Designing a minibinder against a DUF1579 domain-containing protein

The target is a DUF1579 domain-containing protein from Actinomycetota.

Target sequence: MATEMTNPALAEVSFLVGDWEMTLARASFLPSKDDVVHGHVEFRPIEEGTLLAMRQGVEPPKPPAATWVIGRDESRDVYTVLYSDSRGVSRVYEMTLSNREWRIWRENLEFSQRFEATVSADHNEIMGRWEKCASDGAWEHDFNIAYTRESPNRAVR

Starting binder sequence: MSPRDYLLFFLLIGGPVGQDHPELSKAVYRAVKAMSDEEFEEFEAGVFDLHAAGASEEEILRFIREFVERFEREHA

A model of the two together, with the target as the first chain:
């Protein structure tokens, strides 16, 4: 039995808890449009269910490729995401997830990023994309990303 | 997830290669898919040993570029 989310402010994102296959496609840094990068992400409650953590990677001893810590500032209607990755980058994103629409974004004068995805009705598939925007204000495609829940003992629909 | 899928994910997604080095990224993707198990183990060990030692992004990129360029020459 997985640890439950104990913070009511995280109730709408609690379905993320578990293990997911991740597929990234349609990026300019892949050889062709048919090539994909496969990954694994794990969402788990931390701090006794008051926060939600995400790790991209396999079980130890290999390091995670990226880590998120998701919390909610009760004075705002949005989640906060602290992101870090193997490059040593640390970024703060804002996030919403409601009505099966998942959005993540970060504003910066020089460079902005946004993510939009739709969650399937059974909560087992998420299809989305990242976009980026340089200081000139033109939003452009970055890559597509899909999440598929692994080993769903809850495949009843 | 296979070790090759994980290494590609680690290097190209939030790692030292990827969109900031798109031509190297394509070469890394092709090489990792094509190299022998022995070559892959050597490449993987080199990457993770440098990472664990706290090597700079530039040092890791240099290793990757040199390894992939050698791989391409030997399999041309």
């Amino acid at each position: 039995m997985a640890t439950e989310m104990t913070n009511p402010a995280l109730a709408e994102v609690s379905f993320l808890v578990g293990d997911w296959e991740m597929t990234l496609a349609r990026a300019s840094f892949l050889p062709s449009k048919d090539d994909v990068v496969h990954g694994h992400v794990e969402f788990r409650p931390i701090e006794e269910g008051t926060l939600l953590a995400m790790r991209q990677g396999v079980e130890p001893p290999k390091p995670p490729a990226a880590t998120w810590v998701i919390g909610r500032d009760e004075s705002r209607d949005v989640y906060t995401v602290l992101y870090s990755d193997s490059r040593g980058v640390s970024r703060v994103y804002e996030m919403t997830l409601s009505n099966r629409e998942w959005r993540i974004w970060r504003e910066n004068l020089e460079f902005s990023q946004r993510f939009e995805a739709t969650v399937s009705a059974d909560h087992n598939e998420i299809m989305g994309r990242w976009e980026k925007c340089a200081s000139d204000g033109a939003w452009e495609h970055d890559f597509n990303i899909a999440y598929t829940r692994e080993s769903p003992n809850r495949a009843v629909r | 997830m296979s070790p090759r899928d994980y290494l590609l994910f680690f290097l190209l997604i939030g790692g030292p290669v990827g969109q900031d080095h798109p031509e190297l990224s394509k070469a890394v993707y092709r090489a990792v898919k094509a190299m022998s198990d022995e070559e892959f183990e050597e490449f993987e060990a080199g990457v993770f040993d440098l990472h664990a030692a706290g090597a700079s992004e530039e040092e890791i990129l240099r290793f990757i570029r040199e390894f992939v360029e050698r791989f391409e020459r030997e399999h041309a």

Every structure and every effect on binding described here is a computed prediction, with no laboratory measurement behind it.

Would one expect the binder's Q19S variant to bind less well than the starting design? No; better binding is predicted, and it becomes the current lead. In the binder loop after helix 1, glutamine rests against target F29 and hydrogen-bonds to target K132. Serine keeps the first contact and gives up the second. Other contacts come and go, including new packing of binder I13 against target F143, but none clearly explains the gain.

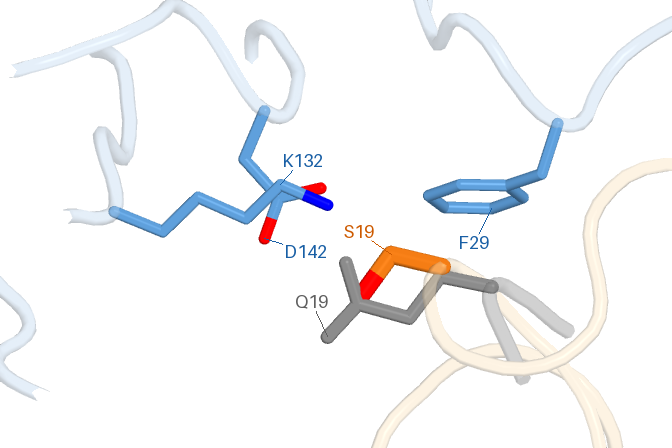
Q19S near target F29, K132 and D142, with the old side chain in gray, the new one in orange and target residues in blue. Throughout, dashed lines are the polar contacts of just the one model drawn; the discussion ignores those that don't recur across predictions.

Is the variant with L12I, P16Y and Y29F a gain or a loss for binding? A predicted gain, and all three mutations enter the current lead. Loop residue P16 only grazes target R87, whereas tyrosine lies against it and hydrogen-bonds to the backbone of target S86. On helix 1, I12 adds target V37 to leucine's contact with target F29. On helix 2, phenylalanine keeps tyrosine's packing on target L30, P31, D35 and V37, suggesting the hydroxyl is dispensable. No single mutation can take the credit.

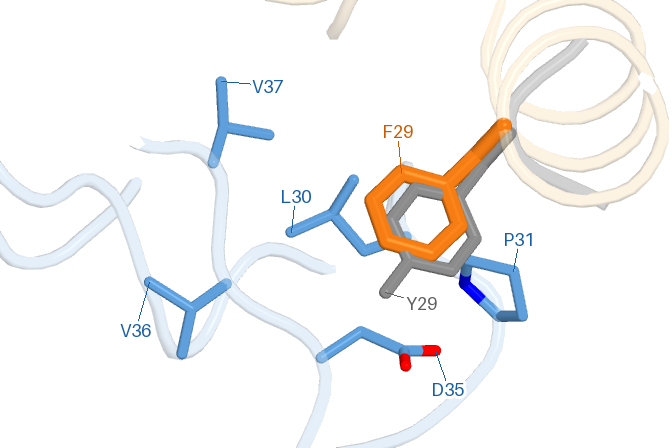
Y29F beside target L30, P31, D35, V36 and V37.

Does the variant with M1T, G15Q and H51N hold the target more tightly? No; its predicted grip loosens, so the lead stands. At the binder's N-terminus, threonine only brushes target G39, where methionine packs. On helix 3, N51 keeps histidine's hydrogen bond to the target S86 backbone but loses its packing on target P63 and S86. Loop residue Q15 trades glycine's backbone bond to target R87 for packing there and a bond to target Y83. Binder Y16 also loses its hydrogen bond.

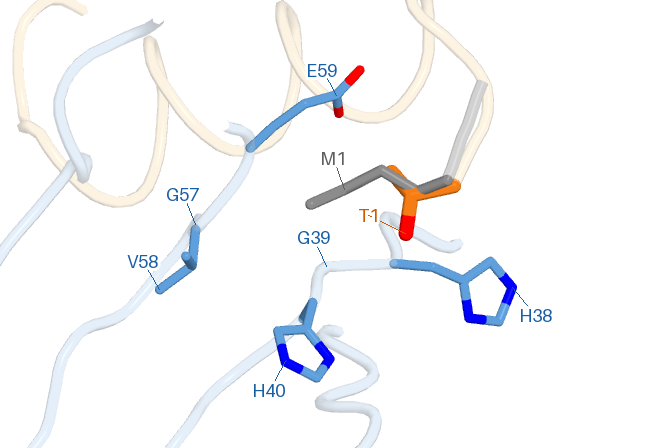
M1T beside target H38, G39, H40 and E59.

Should I13A and H51Y go into affinity maturation together? They are optional; predicted binding is about the same, and the lead is unchanged. On helix 1, alanine gives up isoleucine's contacts with target M22, Q56 and A65. Y51 packs on target P63 and S86 as histidine does, without the hydrogen bond. Either these lost contacts matter little, or the mutations offset each other.

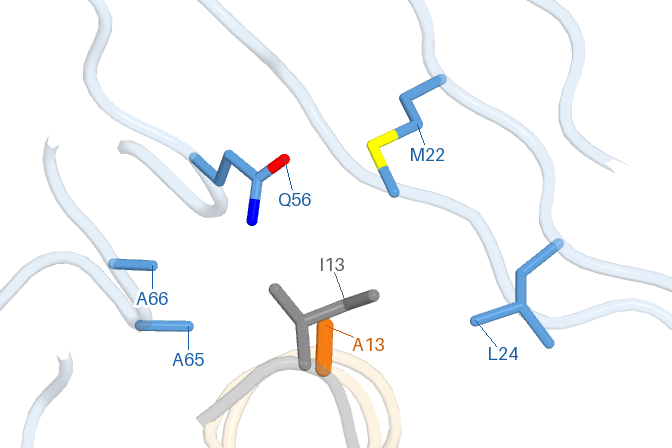
I13A near target M22, L24, Q56 and A65.

Would one anticipate weaker binding from F10I than from the current lead? Yes, weaker binding is predicted, and it is set aside. The helix 1 phenylalanine spreads across target P63, P64, A65 and S86, while isoleucine reaches only A65. Since this mutation comes alone, the loss belongs to position 10. A shorter, branched side chain probably cannot cover the surface that a flat ring does, however hydrophobic it is.

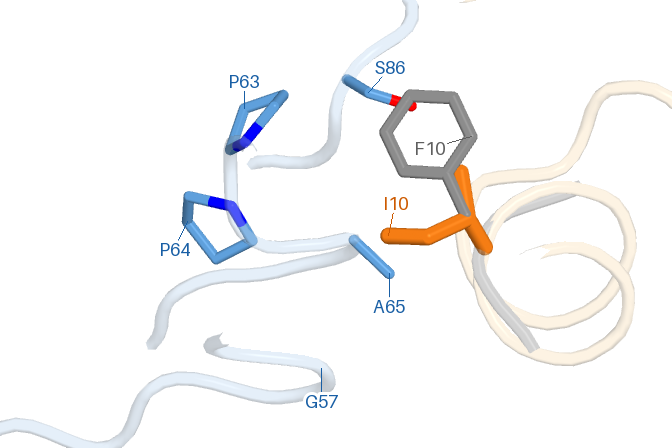
F10I beside target P63, P64, A65 and S86.

Do Y6R and Y16E add up to a gain or a loss? A predicted loss, so neither is kept. On helix 1, Y6 packs on target G57, E59 and K62 and hydrogen-bonds to the target P63 backbone; arginine merely skims target V58. E16 loses tyrosine's hold on target S86 and R87, even though its charge complements arginine. A new salt bridge from binder D20 to target R87 apparently cannot make up for the missing rings.

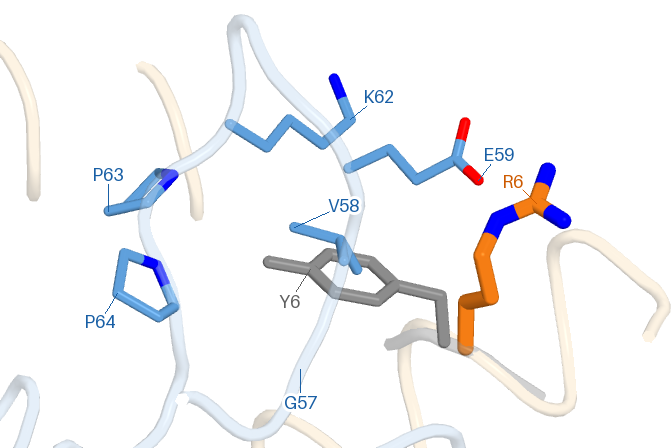
Y6R near target G57, V58, E59, K62 and P63.

Does the variant with G14W, G18M and K26N grip more tightly? No; predicted binding is far weaker, and it is dropped. At the end of helix 1, tryptophan replaces glycine's backbone hydrogen bond to target R87 with packing. M18, in the loop, finds no steady partner. On helix 2, N26 bonds to the target F29 backbone and still meets target P31, but loses lysine's packing on target F29 and L30. Replacing two glycines may also strain the binder's turn.

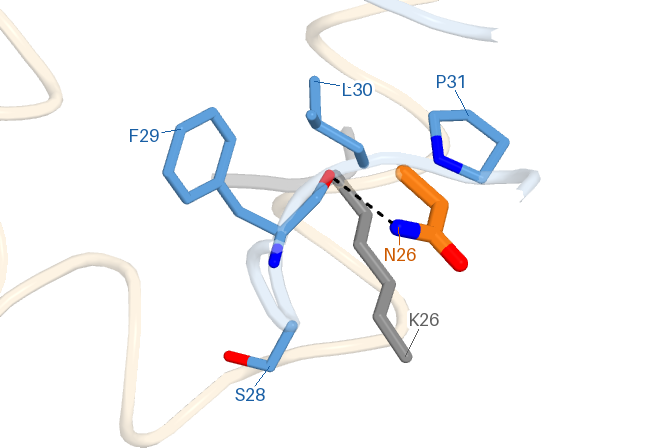
K26N beside target S28, F29, L30 and P31.

Should I13V and F48M go forward into maturation? Yes; they are predicted to boost binding, and this variant becomes the current lead. V13 keeps target M22 but lets go of target Q56 and A65. On helix 3, M48 keeps target P63 but loses phenylalanine's contact with target K62. The contacts shrink, so they do not explain the improvement, and neither mutation is tested alone.

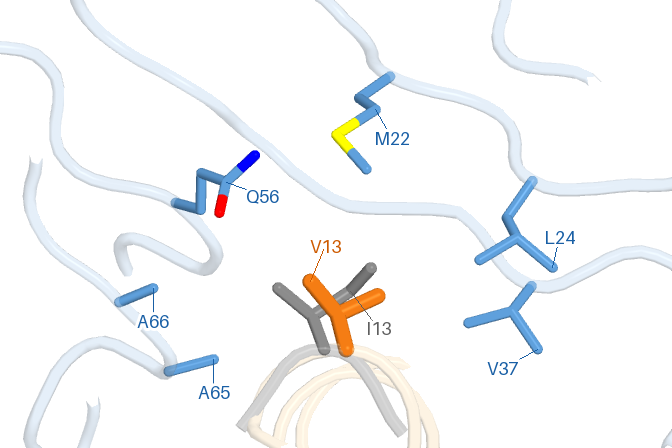
I13V near target M22, L24, Q56 and A65.

Would one expect G14R, K26R and F29I together to weaken binding? Yes, the prediction is far worse, with no reliable bound arrangement, so the lead stays. In the lead, binder G14 bonds through its backbone to target R87, while binder K26 and F29 cover the target loop around L30 and P31. Arginine at 14 might repel target R87, and isoleucine might cover less than the ring, but the new contacts cannot be read.

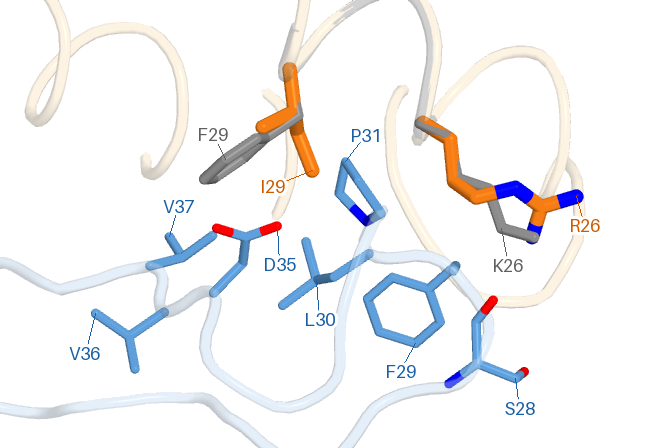
F29I and K26R laid onto the earlier design's pose, near target F29, L30, P31, D35 and V37.

Is the variant with D5E, G15V and F29N a gain or a loss? A large predicted loss, and it is discarded. No trustworthy complex emerges. In the lead, D5 on helix 1 hydrogen-bonds to target H38, and the binder G15 backbone bonds to target R87. Valine may restrict the loop, and a small polar asparagine seems a poor substitute for a ring against target L30, P31 and V37.

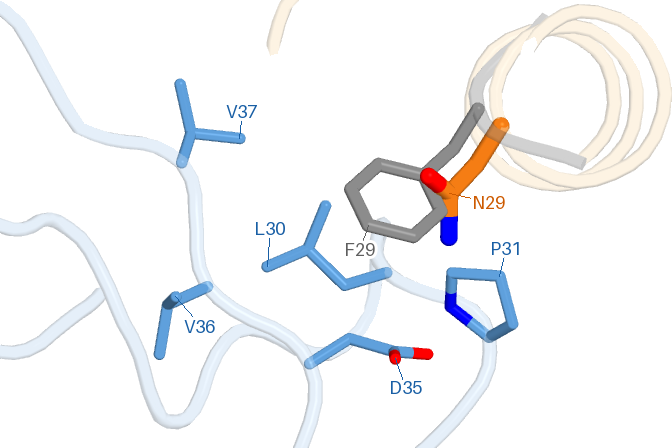
F29N laid onto the earlier design's pose, near target L30, P31, D35 and V37.

Does the variant with M1P, I12F and M48F hold on more firmly? No; a looser hold is predicted, and it is not kept. P1 packs on target H38 and G39 but loses methionine's contact with target G57 and backbone bond to target E59. F12 extends from target F29 to L24, L30 and V37, and F48 regains target K62. Meanwhile binder Y6 shifts away from target E59, K62 and P63, which may outweigh the added packing.

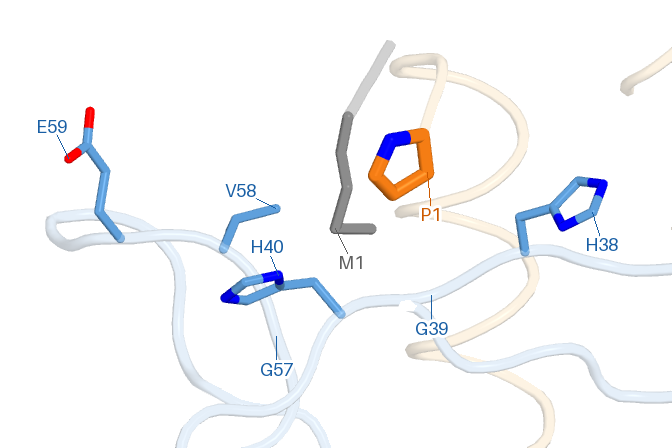
M1P beside target H38, G39, G57 and E59.

Do F29R, E44L and M48A belong in a maturation round? No; predicted binding falls sharply, and the binder cannot be placed with confidence. Leucine cannot form the salt bridge that E44, on helix 3, makes with target K62. Alanine has little of methionine's reach toward target P63, and arginine brings charge to the largely nonpolar patch under binder F29. Any of these could contribute.

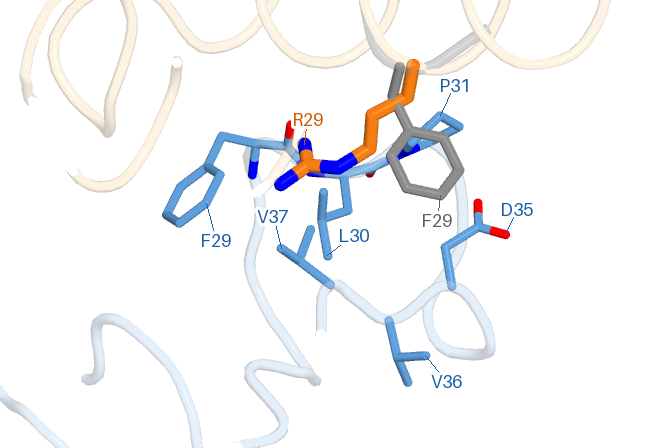
F29R laid onto the earlier design's pose, near target L30, P31, D35 and V37.

Would one anticipate that L8I, V13A and Y16T bind less well than the current lead? Yes, weaker binding is expected, so the lead remains. On helix 1, I8 settles against target V37, which leucine only grazes, and A13 trades packing on target M22 for a backbone bond to target Q56. T16 scarcely reaches target S86 and R87. Since alanine at 13 is tolerated in an earlier variant, losing the tyrosine is a plausible cause.

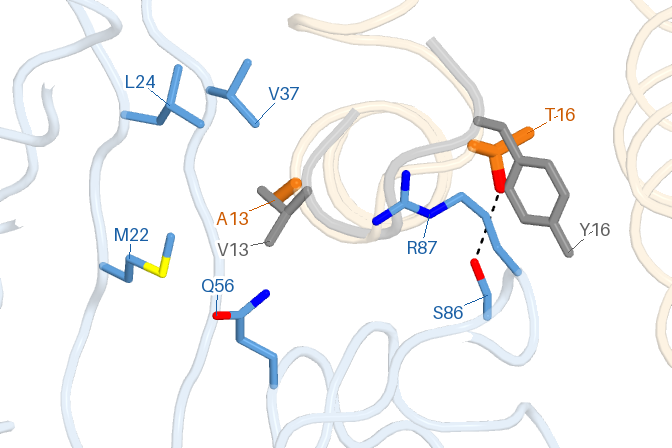
V13A and Y16T with target M22, Q56, S86 and R87.

Are P3L and Y6R together a gain or a loss? A large predicted loss, with no dependable binding position, and both are rejected. P3, at the start of helix 1, hardly meets target K62, whereas Y6 packs on target E59 and K62 and bonds to the target P63 backbone. Both variants carrying Y6R lose ground, which points toward the tyrosine, though the proline may help shape the helix.

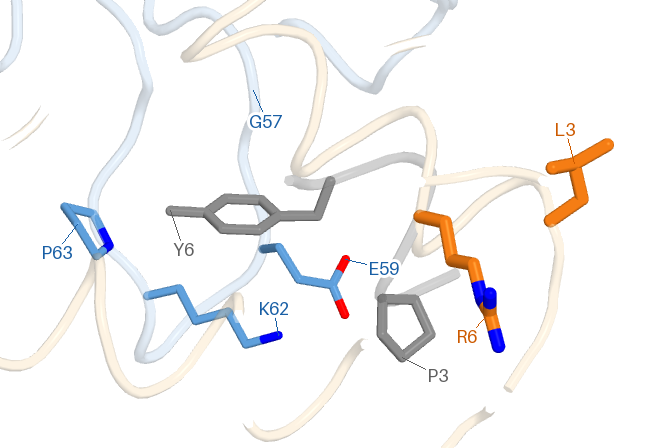
Y6R and P3L laid onto the earlier design's pose, near target G57, E59, K62 and P63.

Does the variant with F10Q, G15L and Y16A cling more tightly? No; its modelled grip is far looser, and it is left behind. Q10 only brushes target P63 and A65, where the ring packs, and loses target S86. L15 rests on target R87 without glycine's backbone bond, and A16 gives up tyrosine's bond and packing. Binder G14 also loses its bond to target R87, so the hold on this target loop seems largely undone.

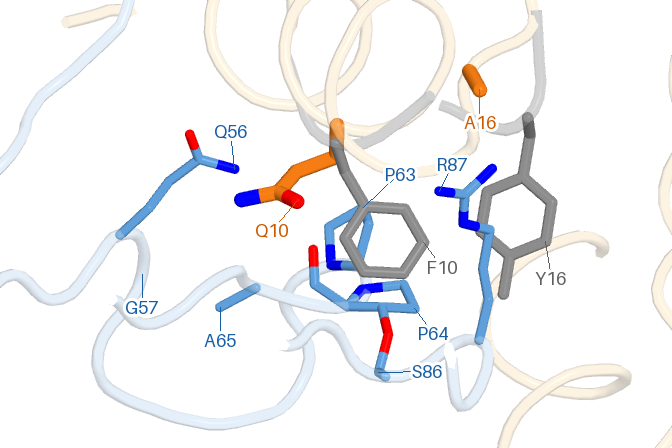
F10Q and Y16A near target P63, A65, S86 and R87.

Should M1A and E57K be taken into maturation? No; they are predicted to undermine binding severely. A1 only skims target E59, losing methionine's backbone bond there and its packing on target G39 and G57. On helix 4, K57 still touches target R87, but glutamate's salt bridge is gone. Placing like charges together probably hurts, though the two effects cannot be separated.

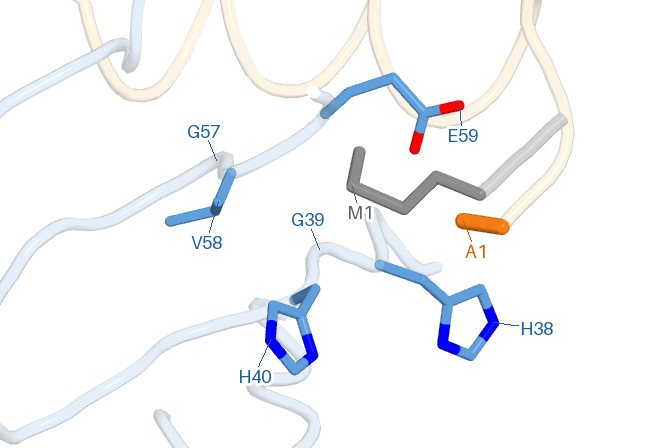
M1A beside target G39, G57 and E59.

Would one expect F9Q, F10V and S19D to bind less well than the current lead? Yes, far weaker binding is predicted, and the lead holds. On helix 1, F9 packs on target M22, V37 to G39, Q56, G57 and A65; glutamine keeps only G39 and a hydrogen bond to Q56. V10 barely reaches target A65. D19 gains a salt bridge to target K132 but sits near the like charge of target D142, serine's hydrogen-bond partner. Stripping both rings probably removes much of the nonpolar core.

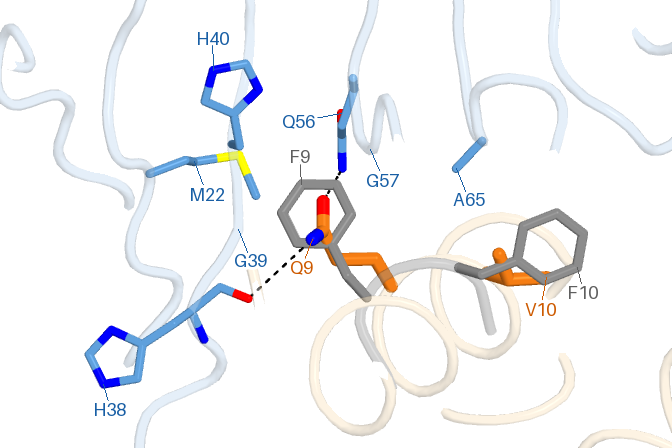
F9Q and F10V near target M22, G39, Q56, G57 and A65.

Is the variant with Y6D, L8F and K26W a gain or a loss? A large predicted loss, so it is not adopted. D6 abandons tyrosine's contacts with target E59, K62 and P63 for target V58. F8 packs on target L30 and V37, and W26 keeps lysine's partners while bonding to the target S28 backbone. Yet the binder shifts, and its F9 loses target Q56 and G57. Added bulk apparently does not compensate for the lost anchoring.

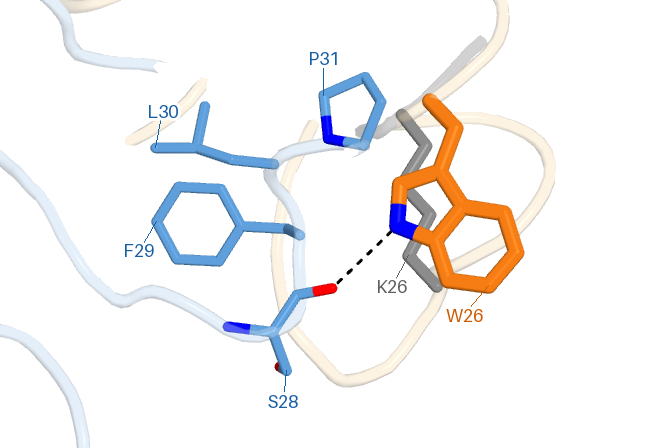
K26W beside target S28, F29, L30 and P31.

The best design overall carries L12I, I13V, P16Y, Q19S, Y29F and F48M. It is predicted to bind far better than the start, with a confidently modelled interface.

Final binder sequence: MSPRDYLLFFLIVGGYVGSDHPELSKAVFRAVKAMSDEEFEEFEAGVMDLHAAGASEEEILRFIREFVERFEREHA

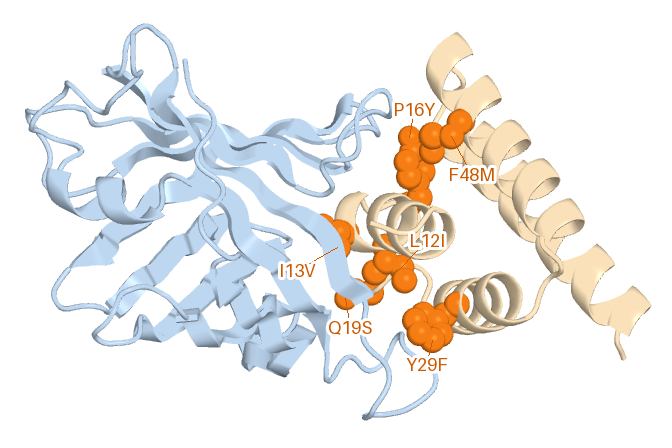
The whole final complex, with the target in pale blue, the binder in pale orange and side chains that differ from the start as orange spheres.

The predictions favor a binder with aromatic anchors on helix 1: Y6 against target E59, K62 and P63, F9 across the strands around target M22, V37 and Q56, and F10 over target P63, A65 and S86. Only F10 is tested alone among these, so the rest of the pattern is inferred from combined mutations. At the target's S86 and R87 loop, the favored binder has glycines at 14 and 15, tyrosine at 16 and an acidic residue at 57. Binder K26 and F29 cover the target loop around L30 and P31, with small, neutral S19 nearby. Methionines at binder positions 1 and 48 and glutamate at 44 complete the hold around target E59 to P63, while position 13 accepts a modest nonpolar side chain.

The predictions argue against swapping the anchoring rings for small or charged residues, replacing the turn glycines, or placing like charges beside target R87 or D142. Extra bulk and extra contacts do not by themselves signal better predicted binding.